The starting design was a helical minibinder of 82 residues, modelled against a PAS domain S-box-containing protein from Gammaproteobacteria.

Target sequence: MSVSVVSAEVAIMSQLSLELFKQSIEKSLDIVLIMEANFEDVGGSTIVYVNQAFCDTFGFSKDEMIGKTPRMLQGEQTDKMTRMEIRVSLKQKKPLTSTILNYTKSGNPLWLDINIVPLEDDSGQVTHFFATERVISENL

Starting binder sequence: MSLMEELQIQHAKLQKALLEFDEAAKKLGPEDAKEVADFKDEVGIVYFAIQDADESQARELLKQAKALMKKALELKKKLAAQ

Co-folded model of the target and the binder:
Amino acid sequence: MSVSVVSAEVAIMSQLSLELFKQSIEKSLDIVLIMEANFEDVGGSTIVYVNQAFCDTFGFSKDEMIGKTPRMLQGEQTDKMTRMEIRVSLKQKKPLTSTILNYTKSGNPLWLDINIVPLEDDSGQVTHFFATERVISENL
Amino acid sequence: MSLMEELQIQHAKLQKALLEFDEAAKKLGPEDAKEVADFKDEVGIVYFAIQDADESQARELLKQAKALMKKALELKKKLAAQ
Repeated sequence: MSVSVVSAEVAIMSQLSLELFKQSIEKSLDIVLIMEANFEDVGGSTIVYVNQAFCDTFGFSKDEMIGKTPRMLQGEQTDKMTRMEIRVSLKQKKPLTSTILNYTKSGNPLWLDINIVPLEDDSGQVTHFFATERVISENL
Repeated sequence: MSLMEELQIQHAKLQKALLEFDEAAKKLGPEDAKEVADFKDEVGIVYFAIQDADESQARELLKQAKALMKKALELKKKLAAQ
């Protein structure tokens, strides 16, 4: 097996694998968000991707969410200590699980179990967060 | 009073401070709001560390909590003078 043949097959498999990986996230029945780490802004991490399950559940389009922060999904009755715990965990670059109250675009409550993990670039620096979420209740 | 008991007293004081600064921040300009937000992050790190702490961590966390409570008082005085 020559070097050029292996390189071509790896390139083809890498593109197919990337495309299938993108579909696994986009078509997941669980809500998925990806956020860019921003440790200097009071507003927190910026959303750079949401999947279809997010859009269906929350009622926002992808375009409405890109560039926003998850804080826009919270409300007056969202527990302040829970918000602080999430913020502190992200600033410390730690994975976390939590239960938090959010709201749809129409203002309906959603209780979420969330799982957030840091993502690193090649140098080991945290650049993004990957979040999955599951609705556990639609009541206050 | 044991170290763990003292630590739990400070834990409660840190929680109260977090909530008080959260409320106070609503009336602040951008520069003061950022200073308060940065301080709240500092307090939160210690607060949640205490929540998971065991006895081996108690002395260091207690020292940190007491120092933060002094800074909280100083920050409150600074903001009230404005």

All structures here were model-generated, and the effects on binding were predicted from them rather than measured.

Two binder helices lay against a helical stretch of the target. From helix 1, Q15, L18 and L19 gathered around target M81, with L18 also reaching M84 and L19 reaching K80. Binder D22 formed a salt bridge with K80, while binder K26 placed a like charge nearby.

From helix 2, A37 touched V42 in a target loop, K40 rested on M84, and D41 formed salt bridges with R87 and K91. Farther along, I45 met target V88 and Q92, Y47 met M81, and F48 lay over M84 and E85.

## Mutant 1: L18A and I45M

Our calculations indicated that L18A with I45M favored complex formation. The smaller A18 kept target M84 but gave up M81, while M45 kept V88 and traded Q92 for K91. Elsewhere, binder D22 lost its salt bridge and binder K40 drew back from M84.

Flexible methionine may fit well between V88 and the hydrocarbon stem of K91, but neither edit was tested alone. Both were carried forward, and this mutant became the current lead.

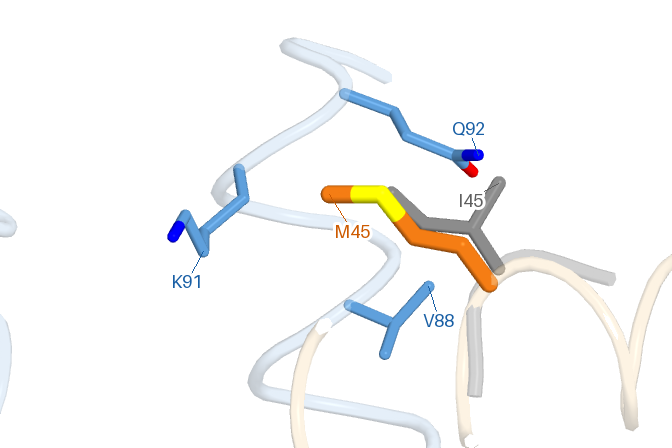
I45M beside target V88, K91 and Q92, with the old side chain in gray, the new one in orange and target residues in blue. The close-ups each come from a single predicted structure, whose polar contacts are dashed; the text follows the consensus of the predictions, so the two can differ.

## Mutant 2: D22A and Y47V

D22A and Y47V gave what was predicted to be a far poorer binder than the current lead. D22 had rested against target K80 and Y47 against M81, and the mutant could not be placed reliably on the target. Removing an acid near a lysine could be costly, as could removing a ring beside a methionine.

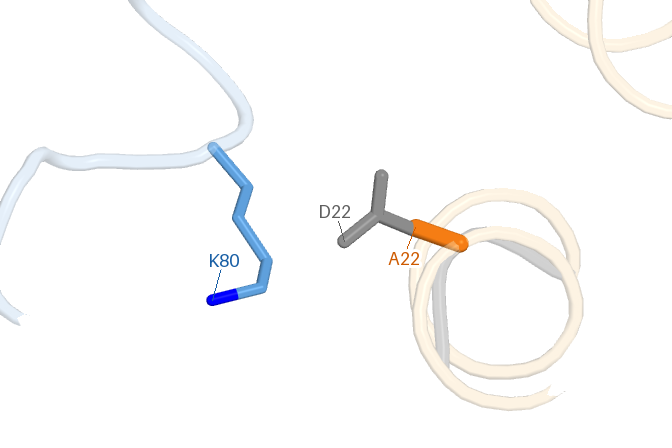
D22A overlaid on the lead's pose, with target K80.

## Mutant 3: F48Q

Predicted affinity following F48Q turned out far lower. The phenyl ring had covered target M84 and E85, and no dependable binding mode emerged without it. Polar, flexible glutamine probably cannot replace the broad nonpolar face that suits a methionine neighbor.

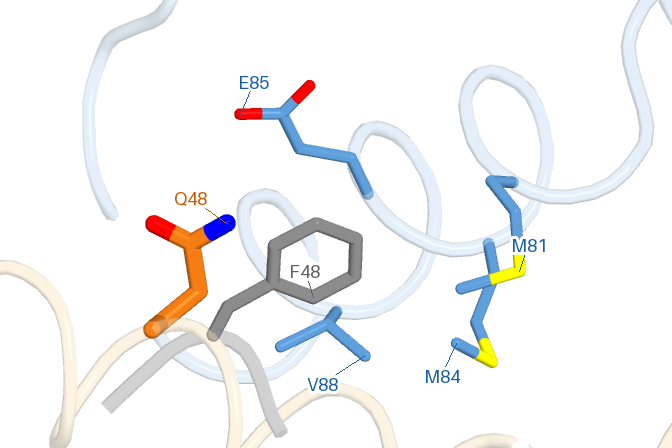
F48Q overlaid on the lead's pose, with target M81, M84, E85 and V88.

## Mutant 4: A18L and A37G

With A18L and A37G, the modelled grip on the target neither tightened nor loosened appreciably. Leucine regained target M81, while glycine lost steady contact with V42. Binder K40 also settled back on M84, and F48 reached V88.

The gains and the loss may have cancelled, or each may have mattered little. Neither edit was kept.

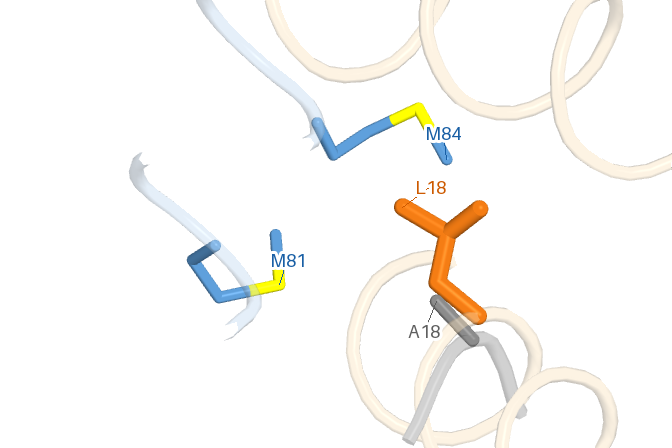
A18L beside target M81 and M84.

## Mutant 5: L19V

Taken on its own, L19V appeared to disfavor binding strongly in the calculations. L19 had reached from helix 1 to target K80 and M81, and the mutant's position was uncertain. Valine is also hydrophobic, but it is shorter and branches near the backbone, so it may both fall short of the target and suit the helix less well.

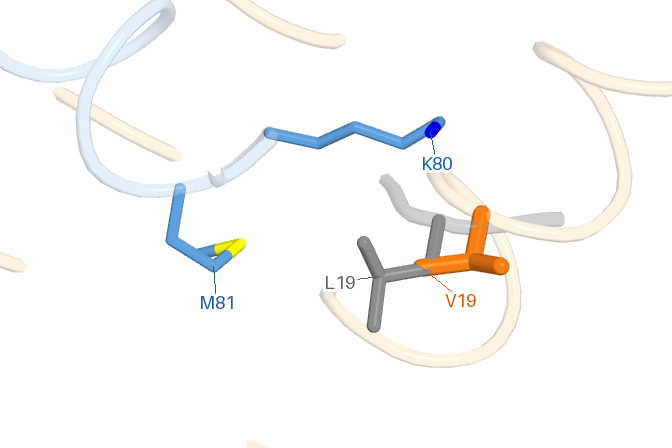
L19V overlaid on the lead's pose, with target K80 and M81.

## Mutant 6: D41W and M45W

As a result of D41W and M45W, predicted affinity decreased sharply. D41 had paired with target R87 and K91, and M45, one turn away, had lain against V88 and K91. No reliable complex emerged, perhaps because the two bulky indoles crowded this patch while leaving its positive charges without a partner.

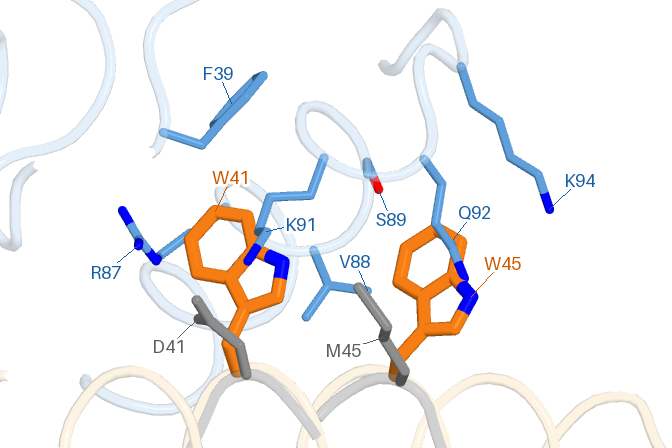
D41W and M45W overlaid on the lead's pose, with target residues including R87, V88, K91 and Q92.

## Mutant 7: Q15M and D41Y

Our calculations indicated that Q15M with D41Y strongly disfavored complex formation. Q15 had touched target M81, and D41 had bridged R87 and K91, but the new contacts could not be established. Methionine seems a reasonable neighbor for M81, so the lost negative charge is the likelier cause, although the edits were not separated.

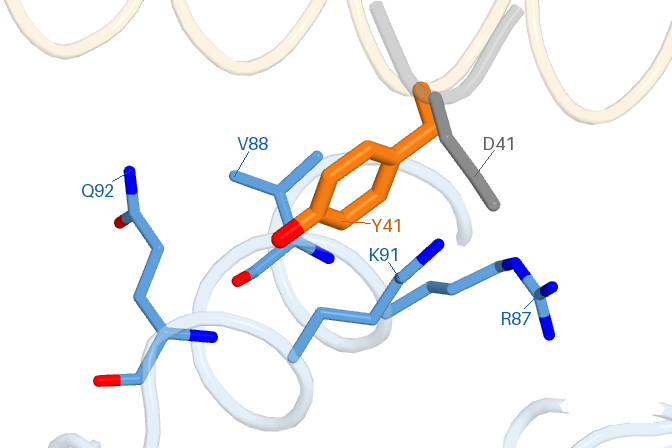
D41Y overlaid on the lead's pose, with target R87, V88, K91 and Q92.

## Mutant 8: D41W and M45I

With D41W and M45I, the binder was expected to be far poorer than the current lead. It found no convincing position on the target. Isoleucine had already sat against target V88 in the starting design, so suspicion again fell on replacing D41, since tryptophan cannot form its salt bridges.

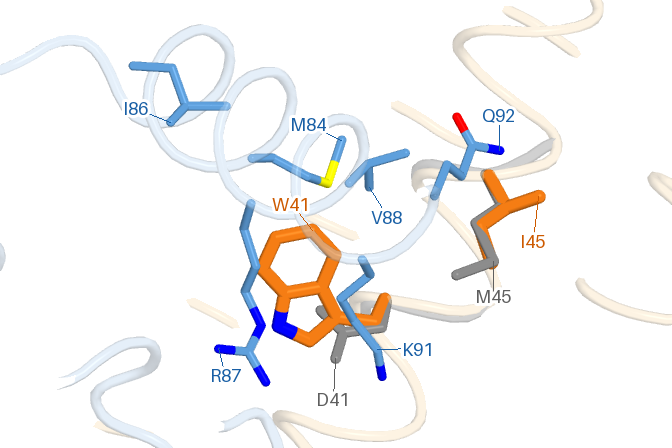
D41W and M45I overlaid on the lead's pose, with target residues including R87, V88, K91 and Q92.

## Mutant 9: M45Q and F48Y

Computed affinity following M45Q and F48Y turned out much lower. Both edits added polarity, with an amide where M45 had met target V88 and K91 and a hydroxyl on the ring that had covered M84 and E85. Burying polar groups without partners is costly, but with no trustworthy structure that explanation remained an inference.

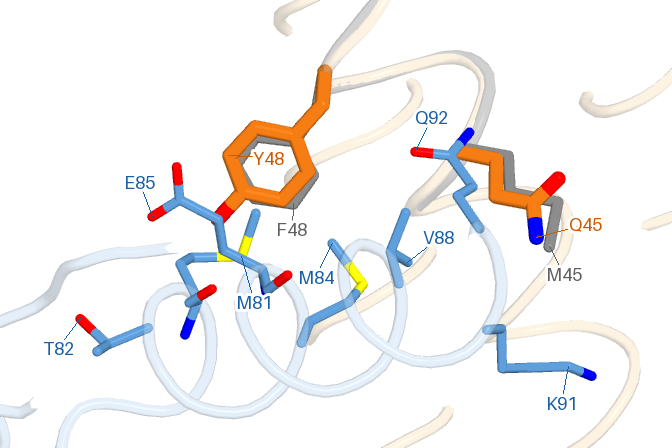
F48Y and M45Q overlaid on the lead's pose, with target residues including M84, E85, V88 and K91.

## Mutant 10: D41W and Y47L

With D41W and Y47L, the predicted grip loosened greatly. The binder gave up both the acid facing target R87 and K91 and an aromatic ring beside M81, and its placement became uncertain. Leucine preserves hydrophobicity but not tyrosine's reach or flat face. Its own cost was unclear, since the other mutants with D41W had also fared very poorly.

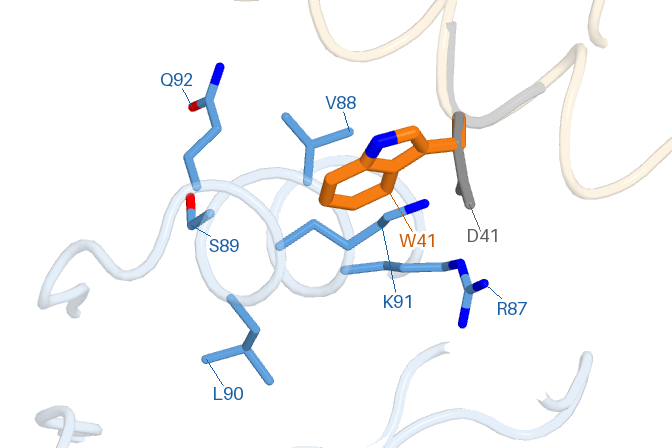
D41W overlaid on the lead's pose, with target residues including R87, V88 and K91.

## Mutant 11: K40M and F48H

Taken together, K40M and F48H appeared to disfavor binding heavily in the model. In the current lead, K40 only grazed target M84, whereas F48 lay against both M84 and E85. The mutant's contacts were unreliable, but histidine is smaller and more polar than phenylalanine and may have shared glutamine's shortcoming. A cost from K40M could not be excluded.

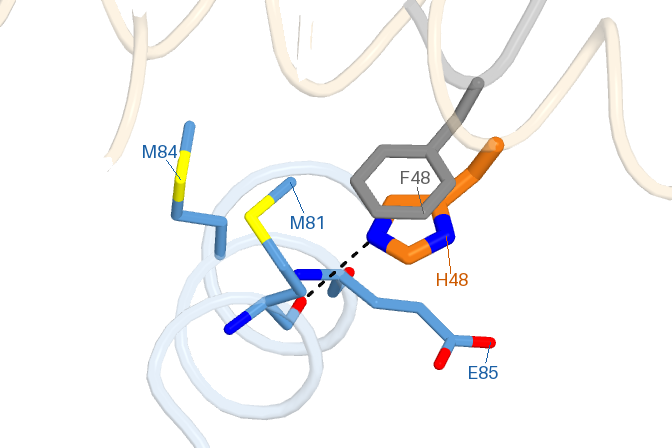
F48H beside target M81, M84 and E85.

## Mutant 12: Y47I and F48D

As a result of Y47I and F48D, expected affinity fell steeply. The adjacent rings that had covered target M81, M84 and E85 were both gone, and no clear binding mode remained. Aspartate would also bring a negative charge toward E85, possibly adding repulsion to the lost packing.

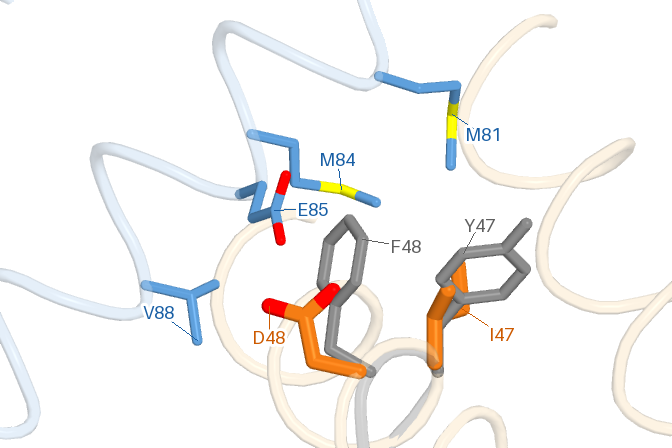
F48D and Y47I overlaid on the lead's pose, with target M81, M84, E85 and V88.

## Mutant 13: A37Q

Our calculations indicated that A37Q favored complex formation. Alanine had touched only target V42, while glutamine kept that contact and extended to R87. Its length apparently let it span the target's loop and helix, and a neutral amide is a comfortable neighbor for arginine. A37Q joined L18A and I45M in the current lead.

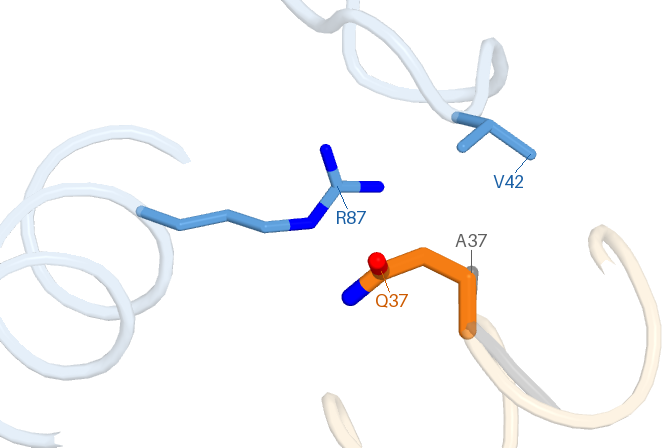
A37Q beside target V42 and R87.

## Mutant 14: Q15K and A33E

Q15K and A33E gave what was computed to be a far poorer binder than the current lead. Q15 had rested on target M81, and A33 had just brushed V42. Each edit put a charge beside a nonpolar residue, which may explain why no reliable complex emerged, but this pair alone could not show which mattered.

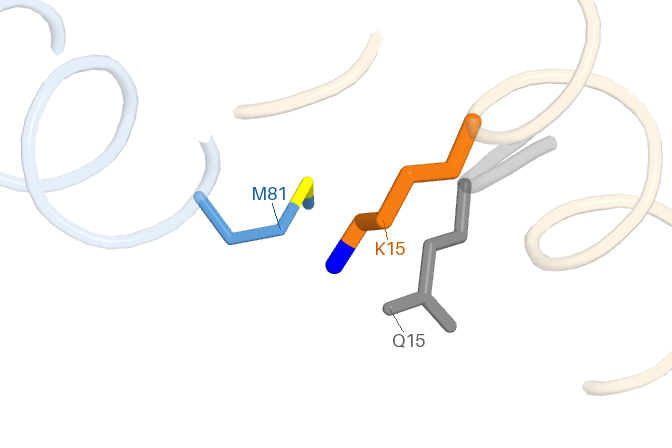
Q15K overlaid on the lead's pose, with target M81.

## Mutant 15: L19Y and K34I

Modelled affinity following L19Y and K34I turned out far lower. L19 had fitted against target K80 and M81, while K34 had touched V42 and hydrogen-bonded to the backbone of E40. Tyrosine may be too large for the first site, and an isoleucine side chain cannot donate a hydrogen bond at the second. The mutant's structure was too uncertain to confirm either idea.

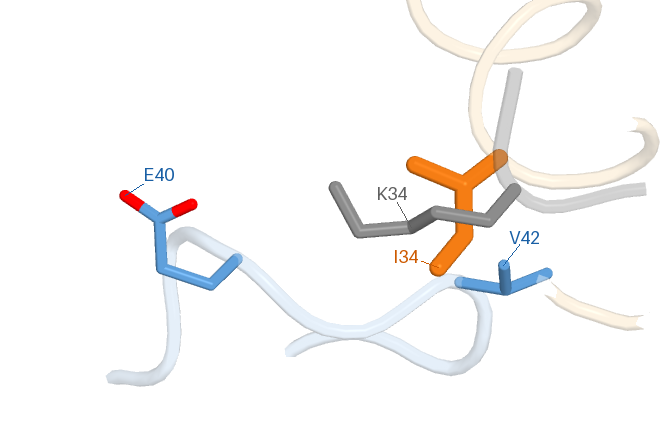
K34I overlaid on the lead's pose, with target E40 and V42.

## Mutant 16: D22W and Y47M

With D22W and Y47M, the computed grip loosened drastically. D22 had lain against target K80 and Y47 against M81, and their replacements could not be located with confidence. Larger substitutes did not rescue the positions changed in mutant 2, suggesting that the acid, the tyrosine ring or both supplied more than bulk.

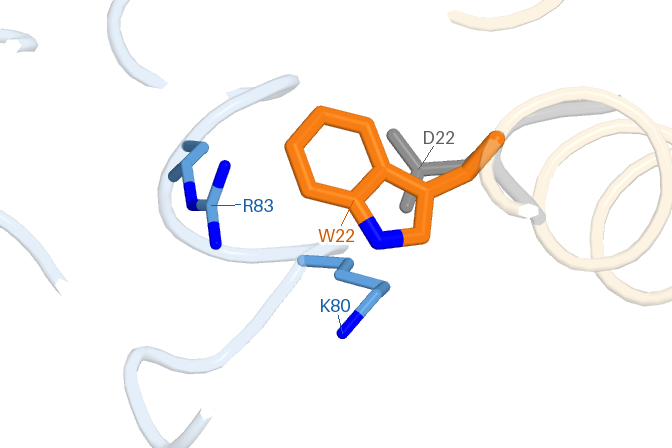
D22W overlaid on the lead's pose, with target K80 and R83.

## Mutant 17: A33E

Taken on its own, A33E was predicted to disfavor binding strongly. A33 had made only glancing contact with target V42, which does not explain so large an effect, and the mutant gave no dependable contacts. Glutamate might crowd the loop or repel nearby target E40. This edit could therefore account for the result of mutant 14, leaving the effect of Q15K unknown.

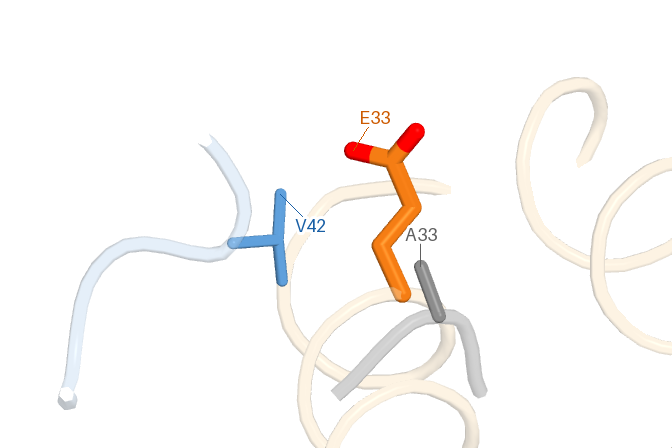
A33E beside target V42.

## The overall best design

Mutant 13, carrying L18A, A37Q and I45M, was the best of the series. It was predicted to bind far better than the starting design, and its interface was modelled with confidence.

Final binder sequence: MSLMEELQIQHAKLQKAALEFDEAAKKLGPEDAKEVQDFKDEVGMVYFAIQDADESQARELLKQAKALMKKALELKKKLAAQ

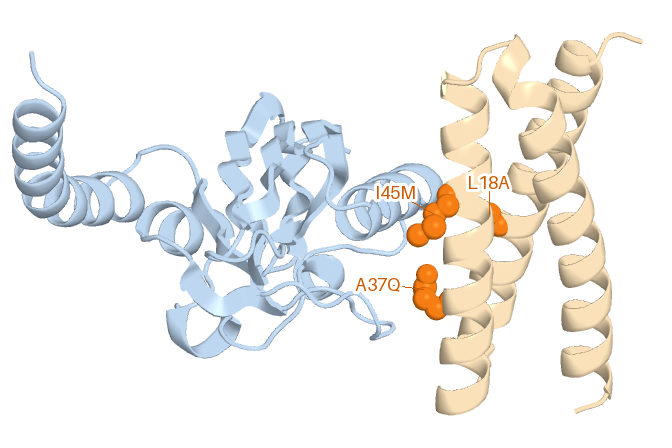
The whole final complex, with the target in pale blue, the binder in pale orange and side chains that differ from the start as orange spheres.

The predictions favored a nonpolar center around target M81 and M84. Binder L19 and F48 had the clearest support, since single edits argued for a full-length leucine and a nonpolar aromatic ring. Paired edits also pointed to an acid at binder position 41 facing target R87 and K91 and, less firmly, to keeping Y47 beside M81 and D22 beside K80.

Around that center, the predictions favored glutamine at binder position 37, spanning target V42 and R87, and probably methionine at 45 against V88 and K91. Position 18 accommodated either alanine or leucine. They argued against shortening L19, making F48 more polar, trading D41 for a bulky aromatic residue, or replacing the small A33 with glutamate beside the target's loop.